A helical minibinder for a glutamyl-tRNA reductase dimerisation domain

A lone aspartate stands among the leucines, valines and alanines of one helical face of the target, a tetrapyrrole biosynthesis glutamyl-tRNA reductase dimerisation domain-containing protein from unclassified Acidobacteriota. An 81-residue minibinder was modelled against this face. All structures and binding effects here were predictions from computer-generated interfaces, not measurements.

Target sequence: MRASLRVESMGSCRVSGVTAARMLQEGFARVGRAEMVRLRRKLAMLDAQQRAIVEGVVAHVVEALAADAVRLLATQPEQHVVDSVVHVFGLSAGDGER

Starting binder: MTEEEKEFFLDIIDDLADRIFRRHKGSLARFYARHLEEIEDGEDEDPEDRQERLERRERIAVRKIERAIERGYRGFMRVVL

A model of the two together, with the target as the first chain:
Amino acid sequence: MRASLRVESMGSCRVSGVTAARMLQEGFARVGRAEMVRLRRKLAMLDAQQRAIVEGVVAHVVEALAADAVRLLATQPEQHVVDSVVHVFGLSAGDGER
Amino acid sequence: MTEEEKEFFLDIIDDLADRIFRRHKGSLARFYARHLEEIEDGEDEDPEDRQERLERRERIAVRKIERAIERGYRGFMRVVL
């Protein structure tokens, strides 16, 4: 529902803390996948077990980096806190971007 | 595996972790600067002047980011190697 492109970012499309946490996790995971795509030639030289280990490390690192923010959002803080986290991490249109 | 194969494998992991950190560093630093009190129960340890308090919060934020990377990185490396 994009009925109002001129909404001043806070009209009818406020993001909940639960939704923001999911968007944050998805955004961090997307960066991890993009970095693995950049190294795809080197990753192709690894066997399947080694590649699975790399994927596990990437997942663990992105999760560890996001952990405090996700935990804060999961406490269902006041909306201005959620809005601040959304702004800081650039979560405005979901991570779909279209 | 040989020493060369192990080093190649570890270099990939180090490169990925460093790049992922670098891409998130700015936003994480701002997150900690703005929300450190909400993470630490919102208490200041010392009644310092404002500039010293801000500098301390920045150092704490950097340390938290570094520890988070180490936990993610080291935790997996112990299991797989």
């Amino acid at each position: 529902m994009r009925a109002s492109l001129r909404v001043e970012s806070m009209g009818s499309c406020r993001v909940s803390g639960v939704t923001a946490a999911r968007m944050l996790q998805e955004g961090f995971a997307r960066v991890g996948r993009a970095e693995m795509v950049r190294l795809r030639r080197k990753l192709a030289m690894l066997d399947a077990q080694q590649r699975a280990i790399v994927e596990g490390v990437v997942a663990h690192v992105v999760e560890a980096l996001a952990a405090d923010a996700v935990r804060l959002l999961a406490t269902q803080p006041e909306q201005h806190v959620v809005d601040s986290v959304v702004h800081v991490f650039g979560l405005s249109a979901g991570d779909g971007e279209r | 595996m040989t020493e060369e194969e192990k080093e190649f494998f570890l270099d990939i992991i180090d490169d990925l972790a460093d790049r992922i950190f670098r891409r998130h560093k700015g936003s994480l630093a701002r997150f900690y600067a703005r929300h450190l009190e909400e993470i630490e129960d919102g208490e200041d340890e010392d009644p310092e002047d404002r500039q010293e308090r801000l500098e301390r919060r920045e150092r704490i934020a950097v340390r938290k980011i570094e520890r988070a990377i180490e936990r993610g990185y080291r935790g997996f490396m112990r299991v797989v190697l």

The binder's first helix ran the length of the site. Its F8, F9 and I12 gathered around target L46, its L16 and I20 occupied the middle, and its F31 and Y32 reached the aspartate, target D68. The second helix lay along target I53 to L65. Every edit was made in the binder, and each candidate was compared with the incumbent, the best design so far.

The candidate S27V/K64Y/G72M was predicted to bind far more weakly. It had no reliable docked arrangement, so its contacts were unknown. Binder S27 had rested on target V88 and F89, K64 had no stable partner, and G72 had grazed target H60. Crowding by a larger side chain was plausible, but no single edit could be blamed.

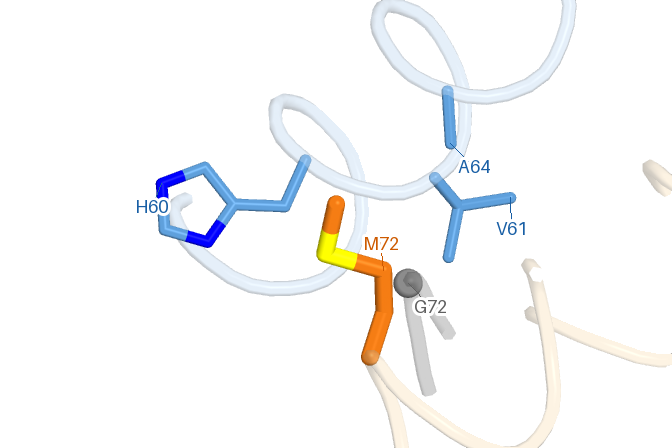
G72M near target H60, V61 and A64, with the old side chain gray, the new one orange and target residues blue. These views use one predicted model apiece and draw its polar contacts as dashes; the text goes by what most predictions agree on, which may be fewer bonds.

R19Y/E38Y gave a predicted loss. Binder Y19 kept the arginine's contact with target E35 and added V31, while Y38 lay against target L72 and V81, where the glutamate had only brushed V81. However, binder I20 lost target E35 and V62, and R23 lost its packing on E35. Removing a positive charge beside that glutamate may have cost more than the rings supplied.

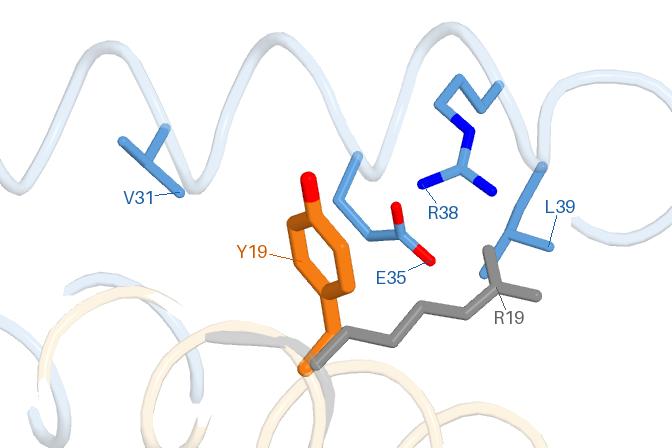
R19Y with target V31, E35, R38 and L39.

With L16A/F31V, predicted affinity decreased sharply, and no dependable complex emerged. Binder L16 had nestled among target E35, M36, L39 and V58, and F31 among target D68, A69, L72, V85 and F89. Shrinking both probably left two patches underfilled.

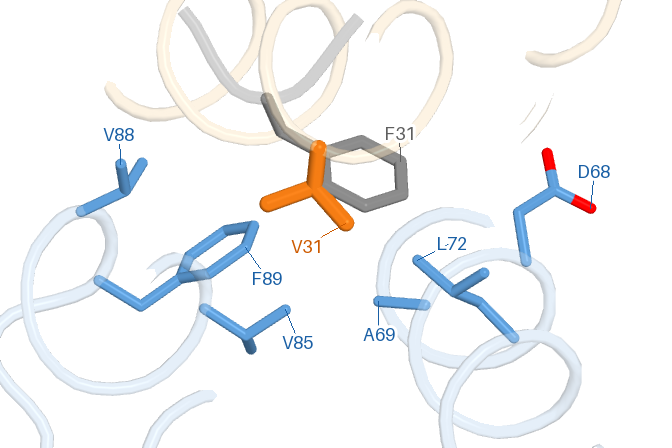
F31V with target A69, L72, V85 and F89.

R19M/R23E/R30D was computed to be strongly unfavorable, with its placement left uncertain. Binder R19 and R23 had both touched target E35, R23 through a salt bridge, whereas R30 hardly reached target V88. Putting an acid opposite E35 may have outweighed any relief of the repulsion between binder R23 and target R38.

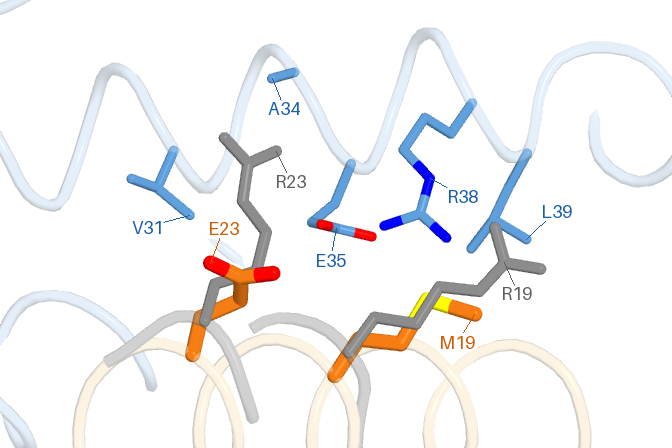
R23E and R19M with target V31, E35 and R38.

F8Y/F31W produced a large predicted loss and no trustworthy model of the complex. Binder F8 had lain against target K42, M45 and L46, and F31 in the hollow by target L72 and F89. Both replacements stayed aromatic, so the added hydroxyl or the larger ring may have fitted poorly.

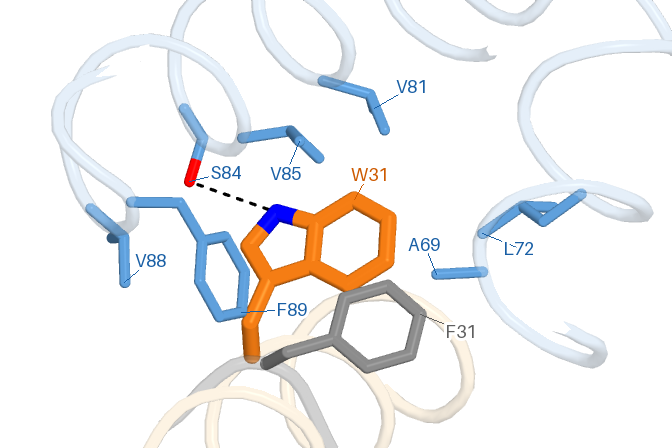
F31W with target A69, L72, V85 and F89.

F31I alone was predicted to bind much more weakly. The model could not place this binder with confidence, although isoleucine is also hydrophobic. The hollow around target A69, L72, V85 and F89 apparently needed the reach and flat shape of phenylalanine.

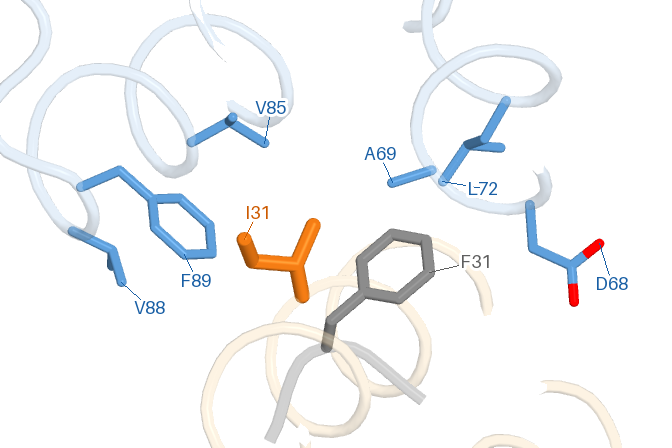
F31I with target A69, L72, V85 and F89.

R30G left predicted affinity essentially unchanged and was not kept. Arginine and glycine alike only skimmed target V88, suggesting that this side chain contributed little. Elsewhere, binder F21 gained target L65, while I20, I69 and F76 each shed a contact.

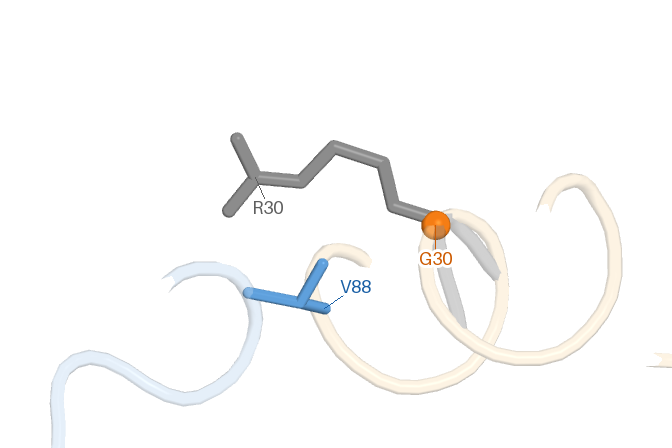
R30G beside target V88.

H24F/F31I/H35E was computed to be highly unfavorable and yielded no credible pose. Binder H24 had touched target F28 and V31, and H35 had contacted target L72 and V85 while hydrogen-bonding to S84. Since F31I had caused a comparable predicted loss alone, little could be learned about the other two edits.

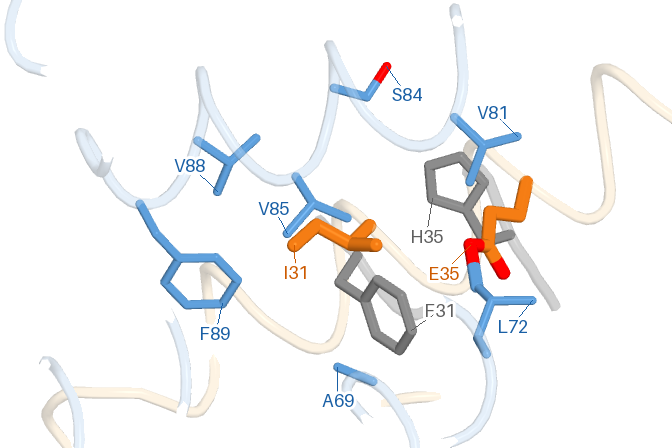
F31I and H35E with target L72, S84, V85 and F89.

F76T made no appreciable difference to predicted binding, and the incumbent stayed. The binder's phenylalanine had covered target G56, V57 and H60. Threonine touched target I53 and V57 and hydrogen-bonded to H60, perhaps compensating for the lost ring.

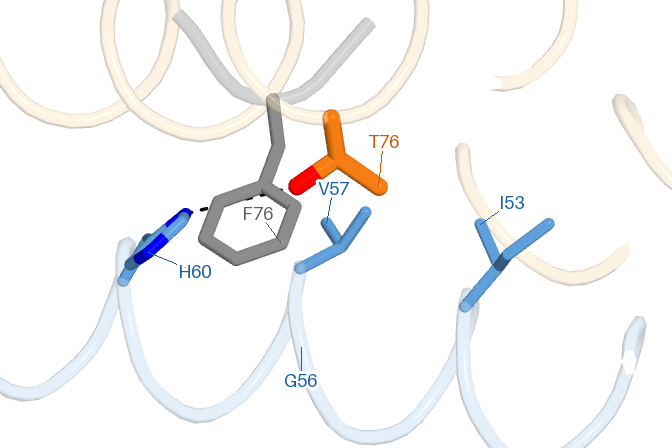
F76T with target I53, G56, V57 and H60.

H24L was predicted to bind more tightly and became the incumbent. Leucine met the same target residues as histidine, F28 and V31, and probably suited these nonpolar partners better than a polar ring did. Elsewhere, binder F21 gained target L65, I39 reached target D68, and R57 formed a salt bridge with D68. Binder I69 let go of target L65, and F76 of target G56 and V57.

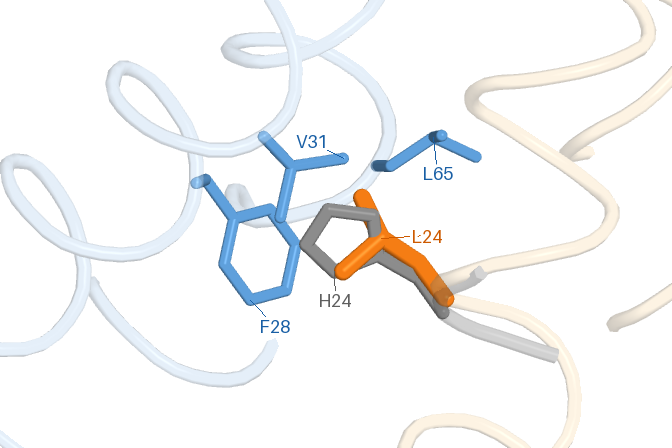
H24L with target F28, V31 and L65.

Predicted affinity decreased with R34L/I39V/R57E. In the incumbent, binder R34 had hydrogen-bonded to target S84 and leaned on V88, but leucine scarcely reached either. Binder V39 lost the isoleucine's contacts with target D68 and L72, and E57 lost the salt bridge to D68. The charge reversal was a likely contributor, though all three positions gave something up.

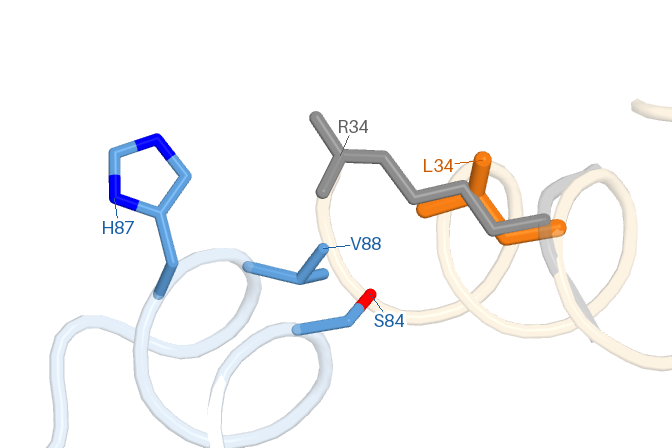
R34L with target S84, H87 and V88.

I20L/D41Y was computed to be unfavorable. Binder I20 had fitted against target G32, E35 and V58, whereas leucine met target V31, V61 and V62. In the binder's loop, Y41 lost the aspartate's faint contact with target R71. A new salt bridge from binder D11 to target K42 did not rescue the candidate. Side-chain shape at position 20 may have mattered, although that edit was not isolated.

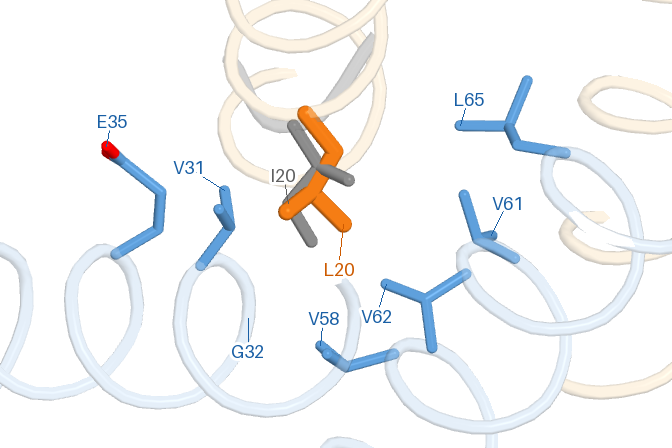
I20L with target V31, G32, E35, V58, V61 and V62.

L16Y/R57M/I69S brought a steep predicted loss, with no convincing bound arrangement. Tyrosine may have been too bulky for the space binder L16 filled between target M36, L39 and V58. Methionine could not replace the salt bridge from binder R57 to target D68, and I69 had been only marginally in contact with target V57.

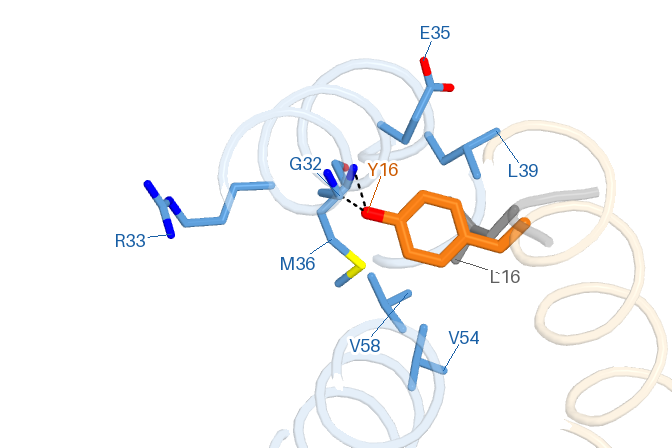
L16Y with target E35, M36, L39 and V58.

For A17G/R56E, predicted affinity increased, and both edits were carried forward. Binder A17 had just grazed target V61, and G17, R56 and E56 had no persistent target partner. The contacts did not explain the gain.

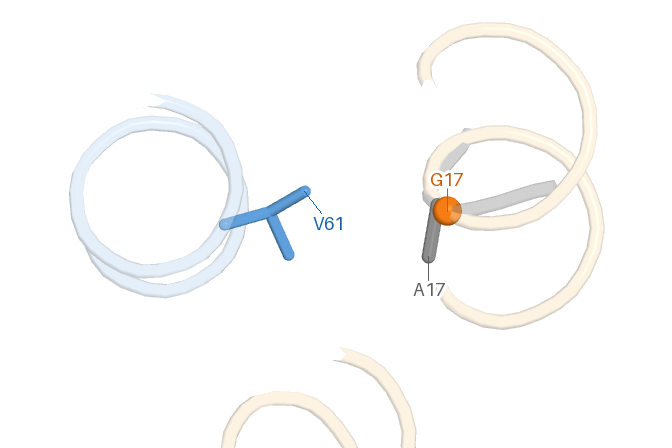
A17G beside target V61.

L28K/I65L/F76L was predicted to bind far more weakly, and its pose was unresolved. Binder L28 had sat among target F28, L65 and F89, I65 against target V61 and L65, and F76 by then against target Q50. Lysine in a nonpolar cluster was the likeliest difficulty, since burying an unpaired charge is costly, but the edits were not separated.

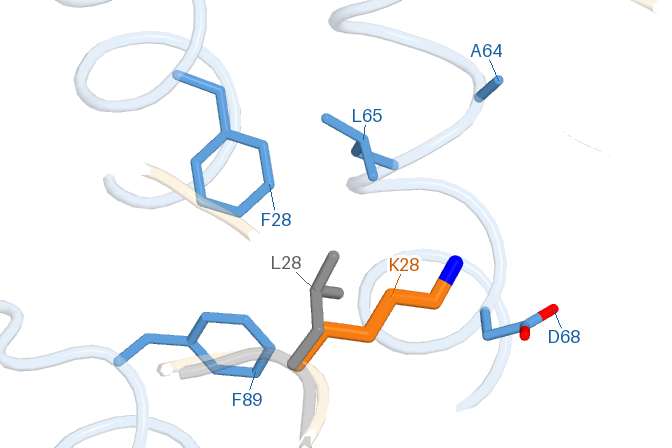
L28K with target F28, L65 and F89.

A large predicted loss followed L16F/R19I/Y32Q, for which no reliable complex was obtained. Phenylalanine may have crowded the site of binder L16 beside target M36 and V58. The other edits removed the incumbent's salt bridge from R19 to target E35 and the tyrosine that packed against and hydrogen-bonded to target D68.

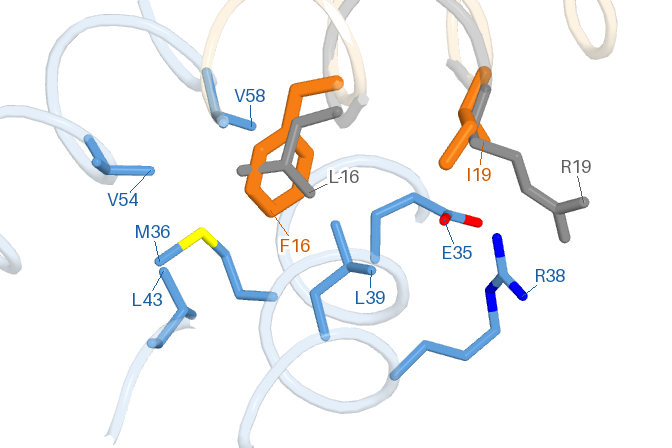
L16F and R19I with target E35, M36, L39 and V58.

L16P/L24N/I69E was computed to be very unfavorable. Binder P16 retained target E35, L39 and V58 but lost M36, N24 kept target F28 but lost V31, and E69 lost the slight contact with target V57. Proline tends to disrupt a helix, and asparagine returned polarity to a nonpolar patch, so either could have contributed.

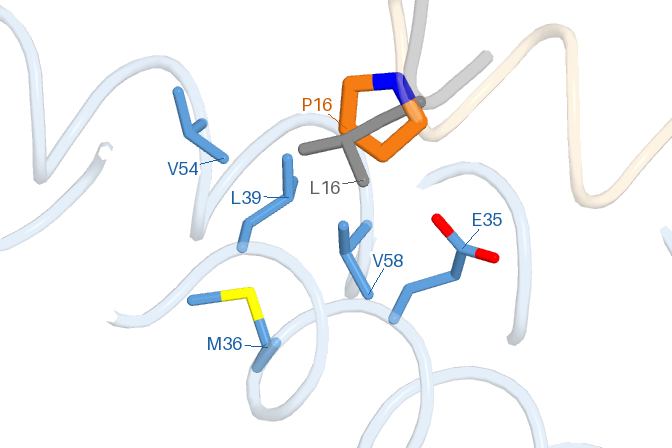
L16P with target E35, M36, L39 and V58.

K64R/I65V/G75E gave a predicted gain and replaced the incumbent. Binder R64 kept the lysine's contact with target A64 and added a salt bridge to D68. V65 still met target V61 and L65, and E75 rested on target I53, which glycine had barely reached. Binder A68 also gained target V61, and R71 gained target H60. The salt bridge was a plausible cause, but the credit belonged to the set.

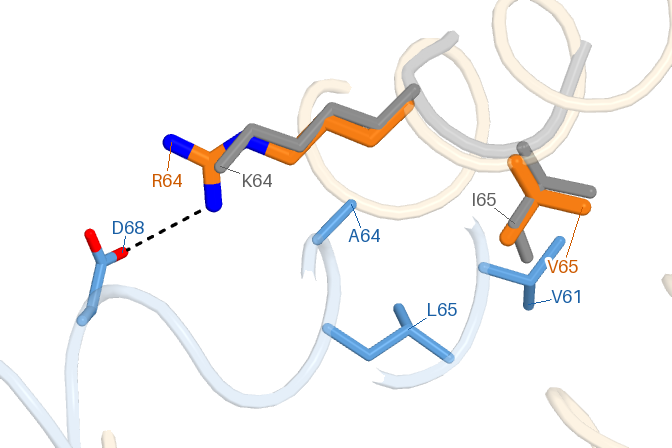
I65V and K64R with target V61, A64, L65 and D68.

The best design overall carried A17G/H24L/R56E/K64R/I65V/G75E. It had a confidently modelled interface and was predicted to bind far more tightly than the start.

Final binder: MTEEEKEFFLDIIDDLGDRIFRRLKGSLARFYARHLEEIEDGEDEDPEDRQERLEERERIAVRRVERAIERGYREFMRVVL

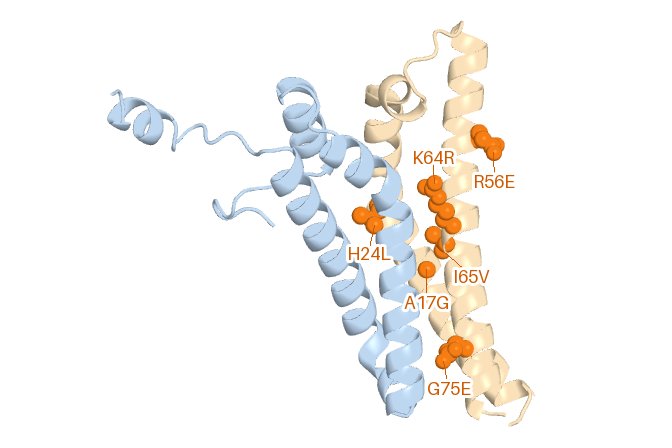
The whole final complex, with the target pale blue, the binder pale orange and side chains that differ from the start as orange spheres.

The predictions favored a binder with a closely fitted hydrophobic stripe along its first helix. Single edits supported phenylalanine at binder position 31, against target A69, L72, V85 and F89, and leucine at 24, against target F28 and V31. Combined edits suggested keeping binder L16, I20 and L28, while F8, F9 and I12 covered the end near target L46. Around this stripe, the favored design offered R19 and R23 to target E35, Y32, R57 and R64 to target D68, and H35 to target S84. Binder positions 30 and 76 tolerated the smaller residues tried. The changes to avoid, mostly inferred from combinations, were resizing the side chains at binder 16 and 31, placing charge or proline in the stripe, and turning the arginines facing target E35 or D68 into acids.